# Side-chain replacements in a minibinder against a MarR-type protein

The target is a helix-turn-helix MarR-type domain-containing protein from *Microbacterium*, and the sequence shown may be one domain of it. Its site consists mainly of helical surfaces, with adjoining strands and loops.

Target: MPEPDRPEGGLGDAVRGLQDAMHGATIAIARAMGLNATDASALEHISYAQGQIGPTELGARLGISASSATEVVQRLVDSGHLERHRDERDRRRYVLVPTGAATDEVRTHLIPLRQRLDELEASFTASERTAIARYLCGAADVFRDATRNAPER

Starting binder, 89 residues: MSEKLKLIIYPAKNFYGLFPGLFNIMIAGLVNSSSEDEREDFRRFLKDDSEDLKEYYRELVEYYGSEEEARRTLRALKEALENALKAVS

Predicted starting complex, target first:
Amino acid sequence: MPEPDRPEGGLGDAVRGLQDAMHGATIAIARAMGLNATDASALEHISYAQGQIGPTELGARLGISASSATEVVQRLVDSGHLERHRDERDRRRYVLVPTGAATDEVRTHLIPLRQRLDELEASFTASERTAIARYLCGAADVFRDATRNAPER
Amino acid sequence: MSEKLKLIIYPAKNFYGLFPGLFNIMIAGLVNSSSEDEREDFRRFLKDDSEDLKEYYRELVEYYGSEEEARRTLRALKEALENALKAVS
Repeated sequence: MPEPDRPEGGLGDAVRGLQDAMHGATIAIARAMGLNATDASALEHISYAQGQIGPTELGARLGISASSATEVVQRLVDSGHLERHRDERDRRRYVLVPTGAATDEVRTHLIPLRQRLDELEASFTASERTAIARYLCGAADVFRDATRNAPER
Repeated sequence: MSEKLKLIIYPAKNFYGLFPGLFNIMIAGLVNSSSEDEREDFRRFLKDDSEDLKEYYRELVEYYGSEEEARRTLRALKEALENALKAVS
């Protein structure tokens, strides 16, 4: 083997590289959907909040003004990614809900990635996949324990 | 189990952790565009006695080799689906 995998430090560098690549892929998918980073982040936050988020709170989460957050919401509605549904209990309020078109666009980009990742996994034996999963899950546990057991020294 | 539900749960075991924000968008939009019959299938899947849910949990445990990671994934998926159903009810 011409250059070794460098077990002591190589796995940590590989994880960092994967994290960077995943972040880049998220940005690229948003661009392919016709969204800038702010619009994509807004759509994610709205989806997580069950659509019950006002412009002030959305703006705070995005690091922009409430008036800019209102413009972001309107852009997402105008582009067909988001709908406003009037709240039955309070007609002055809206619930913001992603559309089926937004789902179709996300699926369009995620399906090919899933296929390529499935092919990658299939290039490993079952024993190798088990070892990879053990490392990744174990590393996640180490980080979780470090935050729980942070030294007071 | 409906075909729409399969579009959610089968990719989730290797994609939800990688792209949780995009996956949440997909779930919410899929539920929003589903018929009431399809939404009732989603609710049935979410019940504590759902055989499909128990089978999916077993698949997650086999995939991760860890019950803790399987439970985390299942909890996140259930919350996303429950939240999406609340938003349209």

None of these binders has been made or assayed; structures and binding outcomes alike are computed. Each mutant is built on and compared with the template, the best design so far. Replacements always refer to the binder.

## 1. A28→G/S66→E

If A28→G/S66→E were made, binding would probably improve. In helix 2, A28 rests against target P98, which glycine only grazes. Loop position 66 remains marginal to target C137. These contacts do not explain the gain, and neither replacement can be credited alone. Both enter the template.

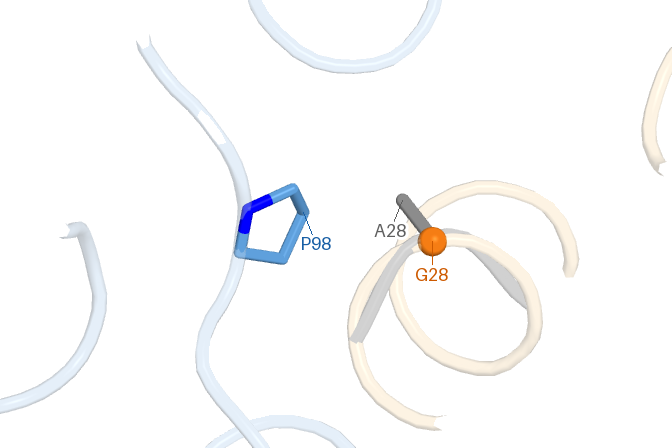
A28→G beside target P98, with the old side chain gray, the new one orange and target residues blue. Throughout, dashed lines are the polar contacts of just the one model drawn; the text counts only contacts that most of the models share.

## 2. A84→F

Relative to the template, A84→F makes the predicted interaction much stronger. Alanine at this helix 5 position has no lasting contact, whereas phenylalanine lies against target Q50, G51, V97 and P98. The ring plausibly covers a partly nonpolar patch beyond a methyl group's reach. Binder G21 also gains a backbone hydrogen bond to target S47. F84 is carried forward.

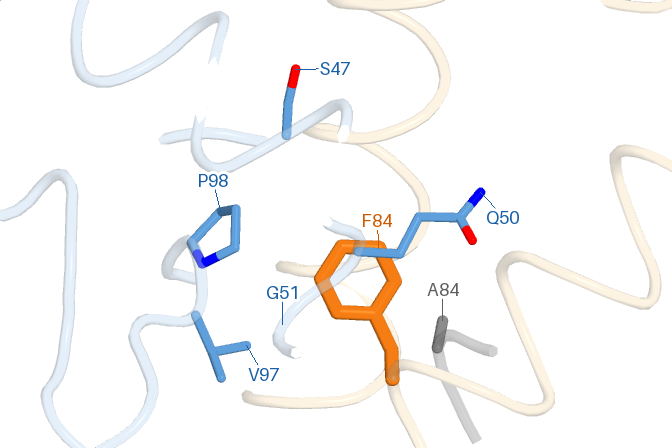
A84→F with target S47, Q50, G51, V97 and P98.

## 3. L30→A/F84→A

L30→A/F84→A leaves the binder's modelled hold far looser. Position 30, in helix 2, keeps its backbone hydrogen bond to target T103, but A84 forfeits all the ring's packing. Since this undoes the previous gain, losing F84 is the likely main cause. The template stands.

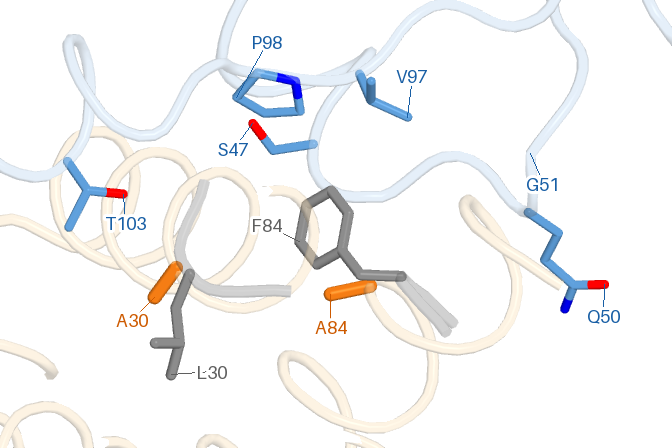
L30→A/F84→A with target S47, Q50, G51, V97, P98 and T103.

## 4. L22→V/M26→S

L22→V/M26→S, within helix 2, is predicted to disfavor binding. Valine still meets target V106 and L110. Serine preserves the backbone hydrogen bond to target T103 but loses methionine's packing against T103, V106 and R107. That lost coverage may explain the decline, although valine could contribute. Neither is retained.

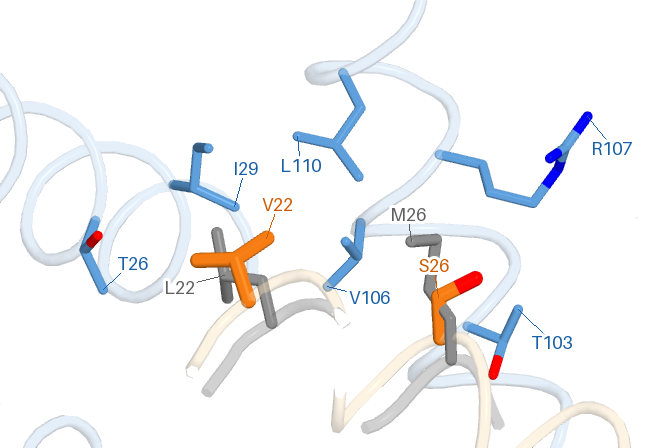
L22→V/M26→S with target T26, I29, T103, V106, R107 and L110.

## 5. G29→A/F84→Y

With G29→A/F84→Y, the binder may well bind much less avidly. G29, in helix 2, skims target P98, T99, G100 and T103, while alanine presses against P98 and T103. Tyrosine keeps phenylalanine's partners, but binder I25 loses contact with target A102 and T103. The added methyl may displace the helix, or the hydroxyl may be poorly accommodated. The template is unchanged.

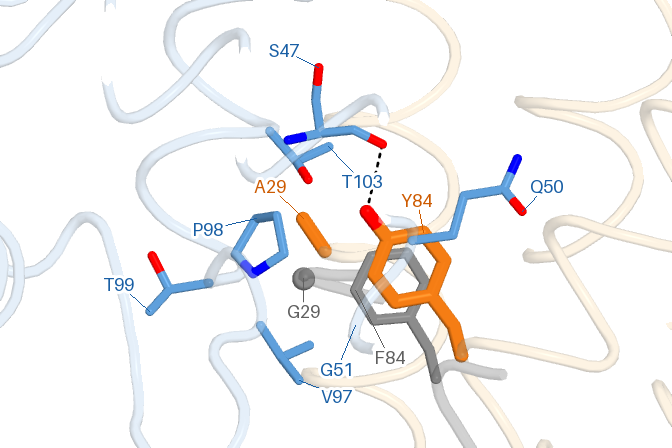
G29→A/F84→Y with target S47, Q50, G51, V97, P98, T99 and T103.

## 6. I25→S

If I25→S were made, binding would probably be severely compromised. From helix 2, isoleucine contacts target L43, S47, P98, A102 and V106. Serine retains only the backbone hydrogen bond to target T103. A small polar side chain presumably leaves this largely hydrophobic pocket unfilled. I25 stays.

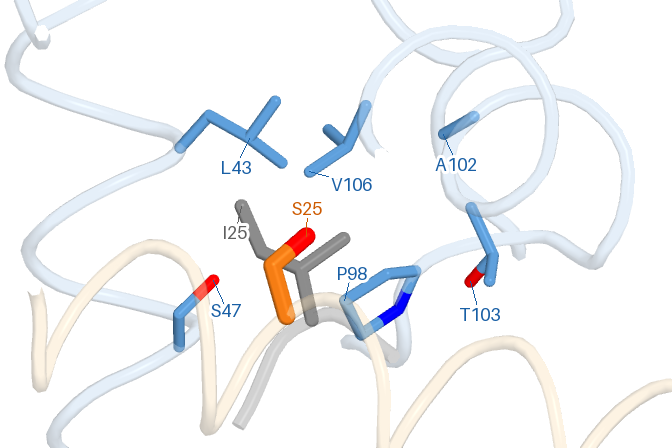
I25→S with target L43, S47, P98, A102, T103 and V106.

## 7. P11→D/N24→Y

Relative to the template, P11→D/N24→Y strengthens the computed interaction. In helix 1, position 11 trades a backbone hydrogen bond to target R114 for a salt bridge with R107. In helix 2, position 24 gives up a hydrogen bond to target Q50, and its new ring lies against S47 and Y48. Binder Y10 also gains contact with target I111. Charge pairing, aromatic packing or both may be responsible. Both replacements join the template.

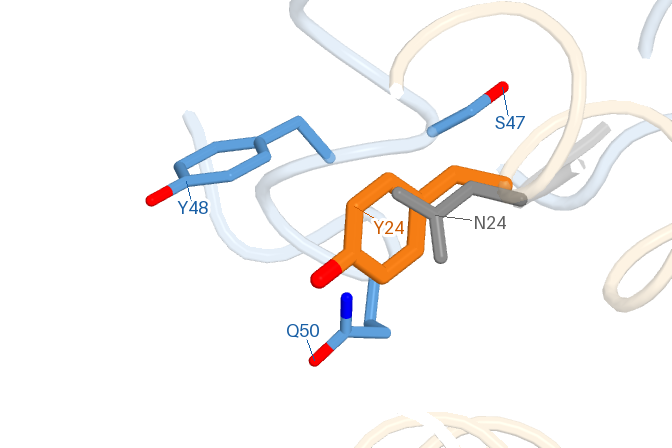
N24→Y with target S47, Y48 and Q50.

## 8. F84→H

F84→H leaves the predicted hold on the target much looser. Histidine keeps contact with target Q50 and hydrogen-bonds to the S47 backbone, but abandons V97 and P98. Binder A87 and V88 also lose their packing on the target's strands. A hydrogen bond from the smaller, polar ring apparently cannot replace that nonpolar contact. F84 remains.

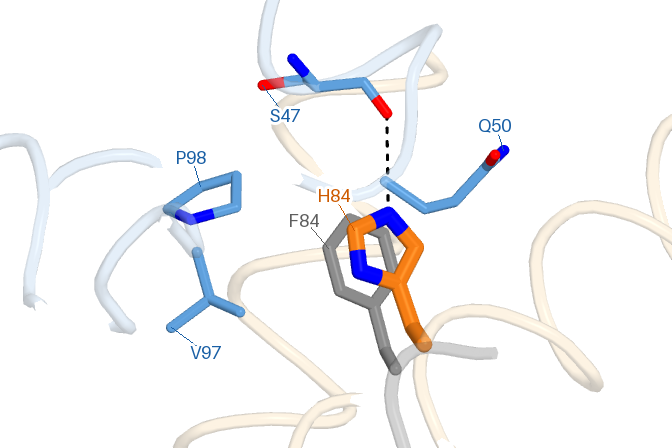
F84→H with target S47, Q50, V97 and P98.

## 9. I25→P/S89→N

I25→P/S89→N is expected to disfavor binding strongly. Position 25 shifts from target L43, E44 and A102 to S47 and P98, and binder L30 loses its backbone hydrogen bond to target T103. The terminal residue 89 only brushes target E88 in either form. Proline is the likelier cause, since it has little reach and can distort a helix. The pair is discarded.

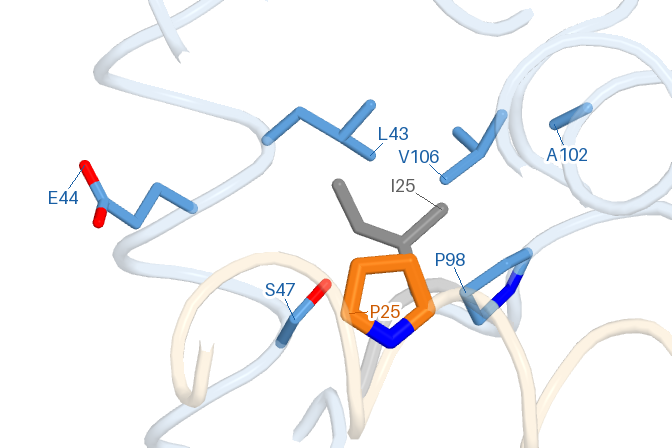
I25→P with target L43, E44, S47, P98, A102 and V106.

## 10. E79→D

With E79→D, the binder may well bind about as before. Either acid at this helix 5 position makes only glancing contact with target Q50, so shortening the side chain probably changes little. The template keeps E79.

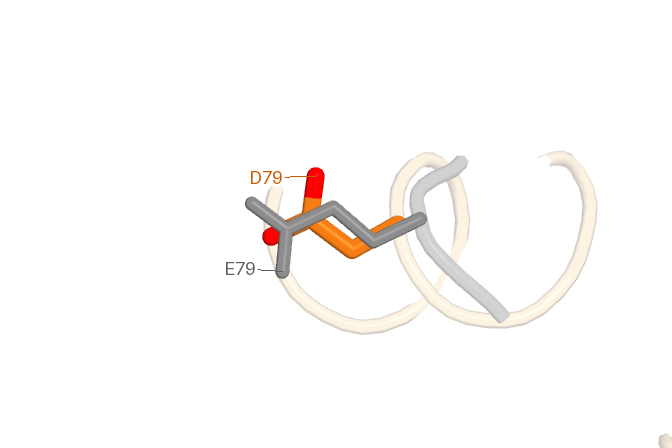
E79→D, with no target residue close enough to be drawn.

## 11. N32→K/F84→A

If N32→K/F84→A were made, binding would probably suffer greatly. N32, in helix 2, hydrogen-bonds to target E83, H85 and the P98 backbone. Lysine forms a salt bridge with E83 and keeps the H85 bond and V97 packing, but loses the bond to P98. A84 again has no lasting contact, which could by itself explain the decline and obscures lysine's effect. Neither is adopted.

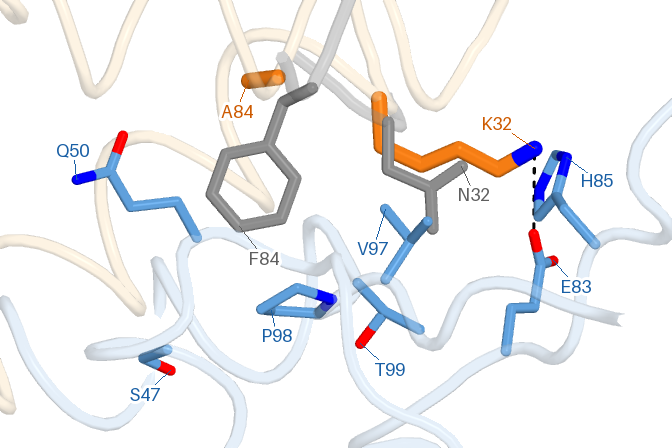
N32→K/F84→A with target S47, Q50, E83, H85, V97, P98 and T99.

## 12. A80→V/V88→A

Relative to the template, A80→V/V88→A makes the modelled interaction far weaker. Both positions lie in helix 5. Residue 80 still touches target Q50, whereas A88 loses valine's packing on target H85 and V97. The helix end may thus lose an anchor, though added bulk at 80 could also matter. The template persists.

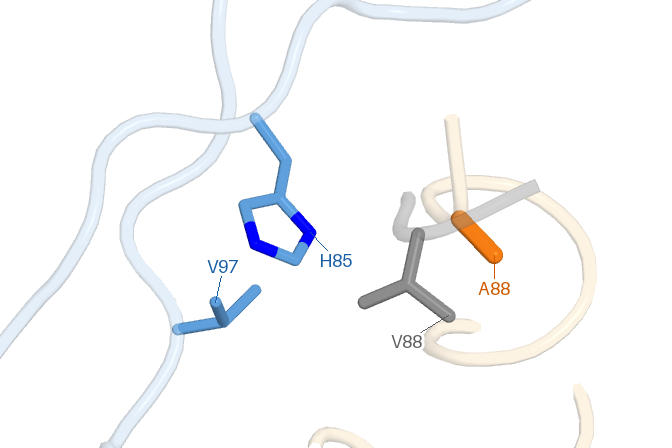
V88→A with target H85 and V97.

## 13. F15→M

F15→M loosens the binder's predicted hold. From helix 1, phenylalanine spans target L110, I111 and R114, while methionine misses I111. Binder Y10 and N14 also lose contact with target I111 and R114, respectively. A broad, rigid ring seems to suit this surface better than a flexible chain. F15 is kept.

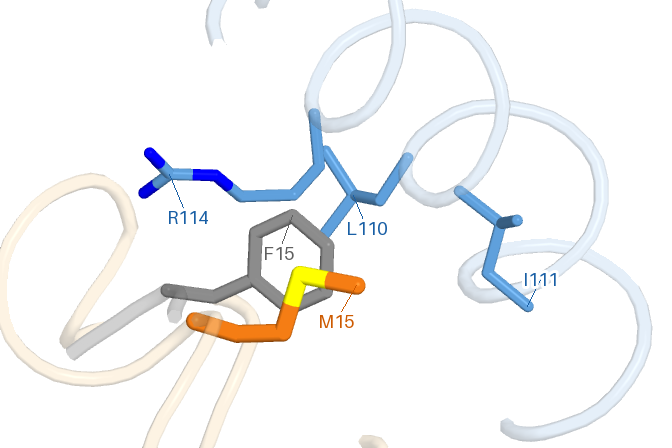
F15→M with target L110, I111 and R114.

## 14. G29→K/A80→V

G29→K/A80→V is predicted to disfavor binding markedly. Where glycine makes only light contact, lysine lies against target P98 and T99 and hydrogen-bonds to the T99 backbone. Yet V80 scarcely reaches target Q50, and binder F15, F19 and L22 lose contact with target I111, A25 and V106, respectively. Bulk at 29 may unseat the binder, but valine's share cannot be separated. Neither is carried forward.

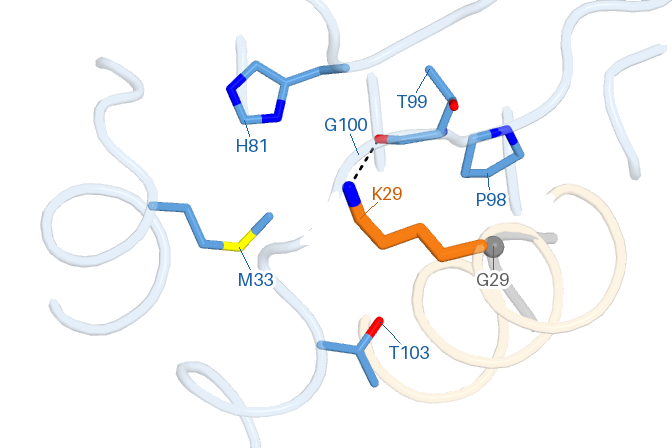
G29→K with target M33, H81, P98, T99, G100 and T103.

## 15. D11→F/I25→L

With D11→F/I25→L, the binder may well bind about as avidly as the template. Phenylalanine replaces the salt bridge to target R107 with packing against the same residue. Leucine keeps target L43 and A102, trading E44 for P98 and V106. The salt bridge thus appears dispensable and leucine acceptable, although opposing effects could cancel. The template is retained.

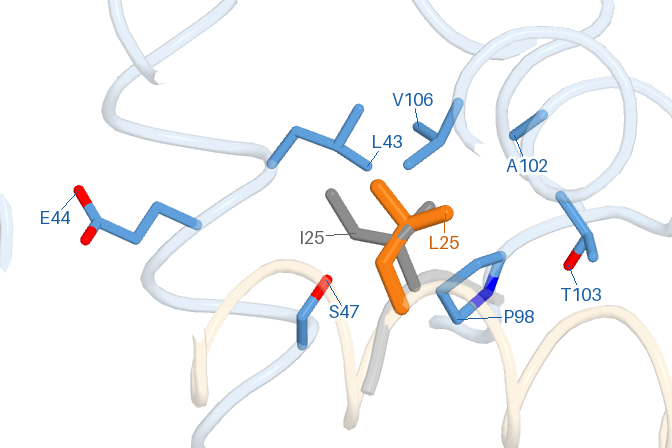
I25→L with target L43, E44, S47, P98, A102, T103 and V106.

## The resulting design and its interface

The best design is mutant 7, which carries P11→D/N24→Y/A28→G/S66→E/A84→F. It is predicted to bind far better than the starting binder, with a confidently modelled interface.

Final binder: MSEKLKLIIYDAKNFYGLFPGLFYIMIGGLVNSSSEDEREDFRRFLKDDSEDLKEYYRELVEYYGEEEEARRTLRALKEALENFLKAVS

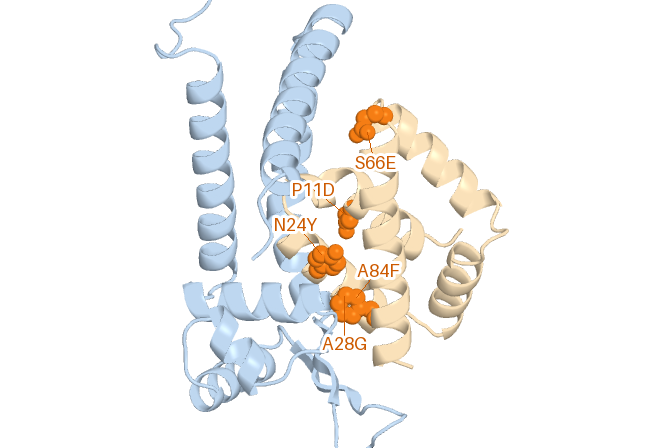
The final complex, with the target pale blue, the binder pale orange and side chains that differ from the start as orange spheres.

The predictions favor a binder that covers the target's nonpolar patches. The clearest preferences are phenylalanine at binder position 84, against target Q50, V97 and P98; a large aliphatic residue at 25, against target L43 and A102; and an aromatic ring at 15, across target L110, I111 and R114.

On the less certain evidence of paired replacements, they also favor binder M26 against target T103, V106 and R107, V88 against target H85 and V97, and small residues at binder positions 28, 29 and 80. Binder D11 and Y24 help as a pair, meeting target R107 and Y48, respectively.

The changes to avoid, according to the predictions, are alanine or histidine at binder position 84, serine or proline at 25, methionine at 15, and probably added bulk at 29. At this site, a new hydrogen bond or salt bridge is not expected to make up for lost hydrophobic packing.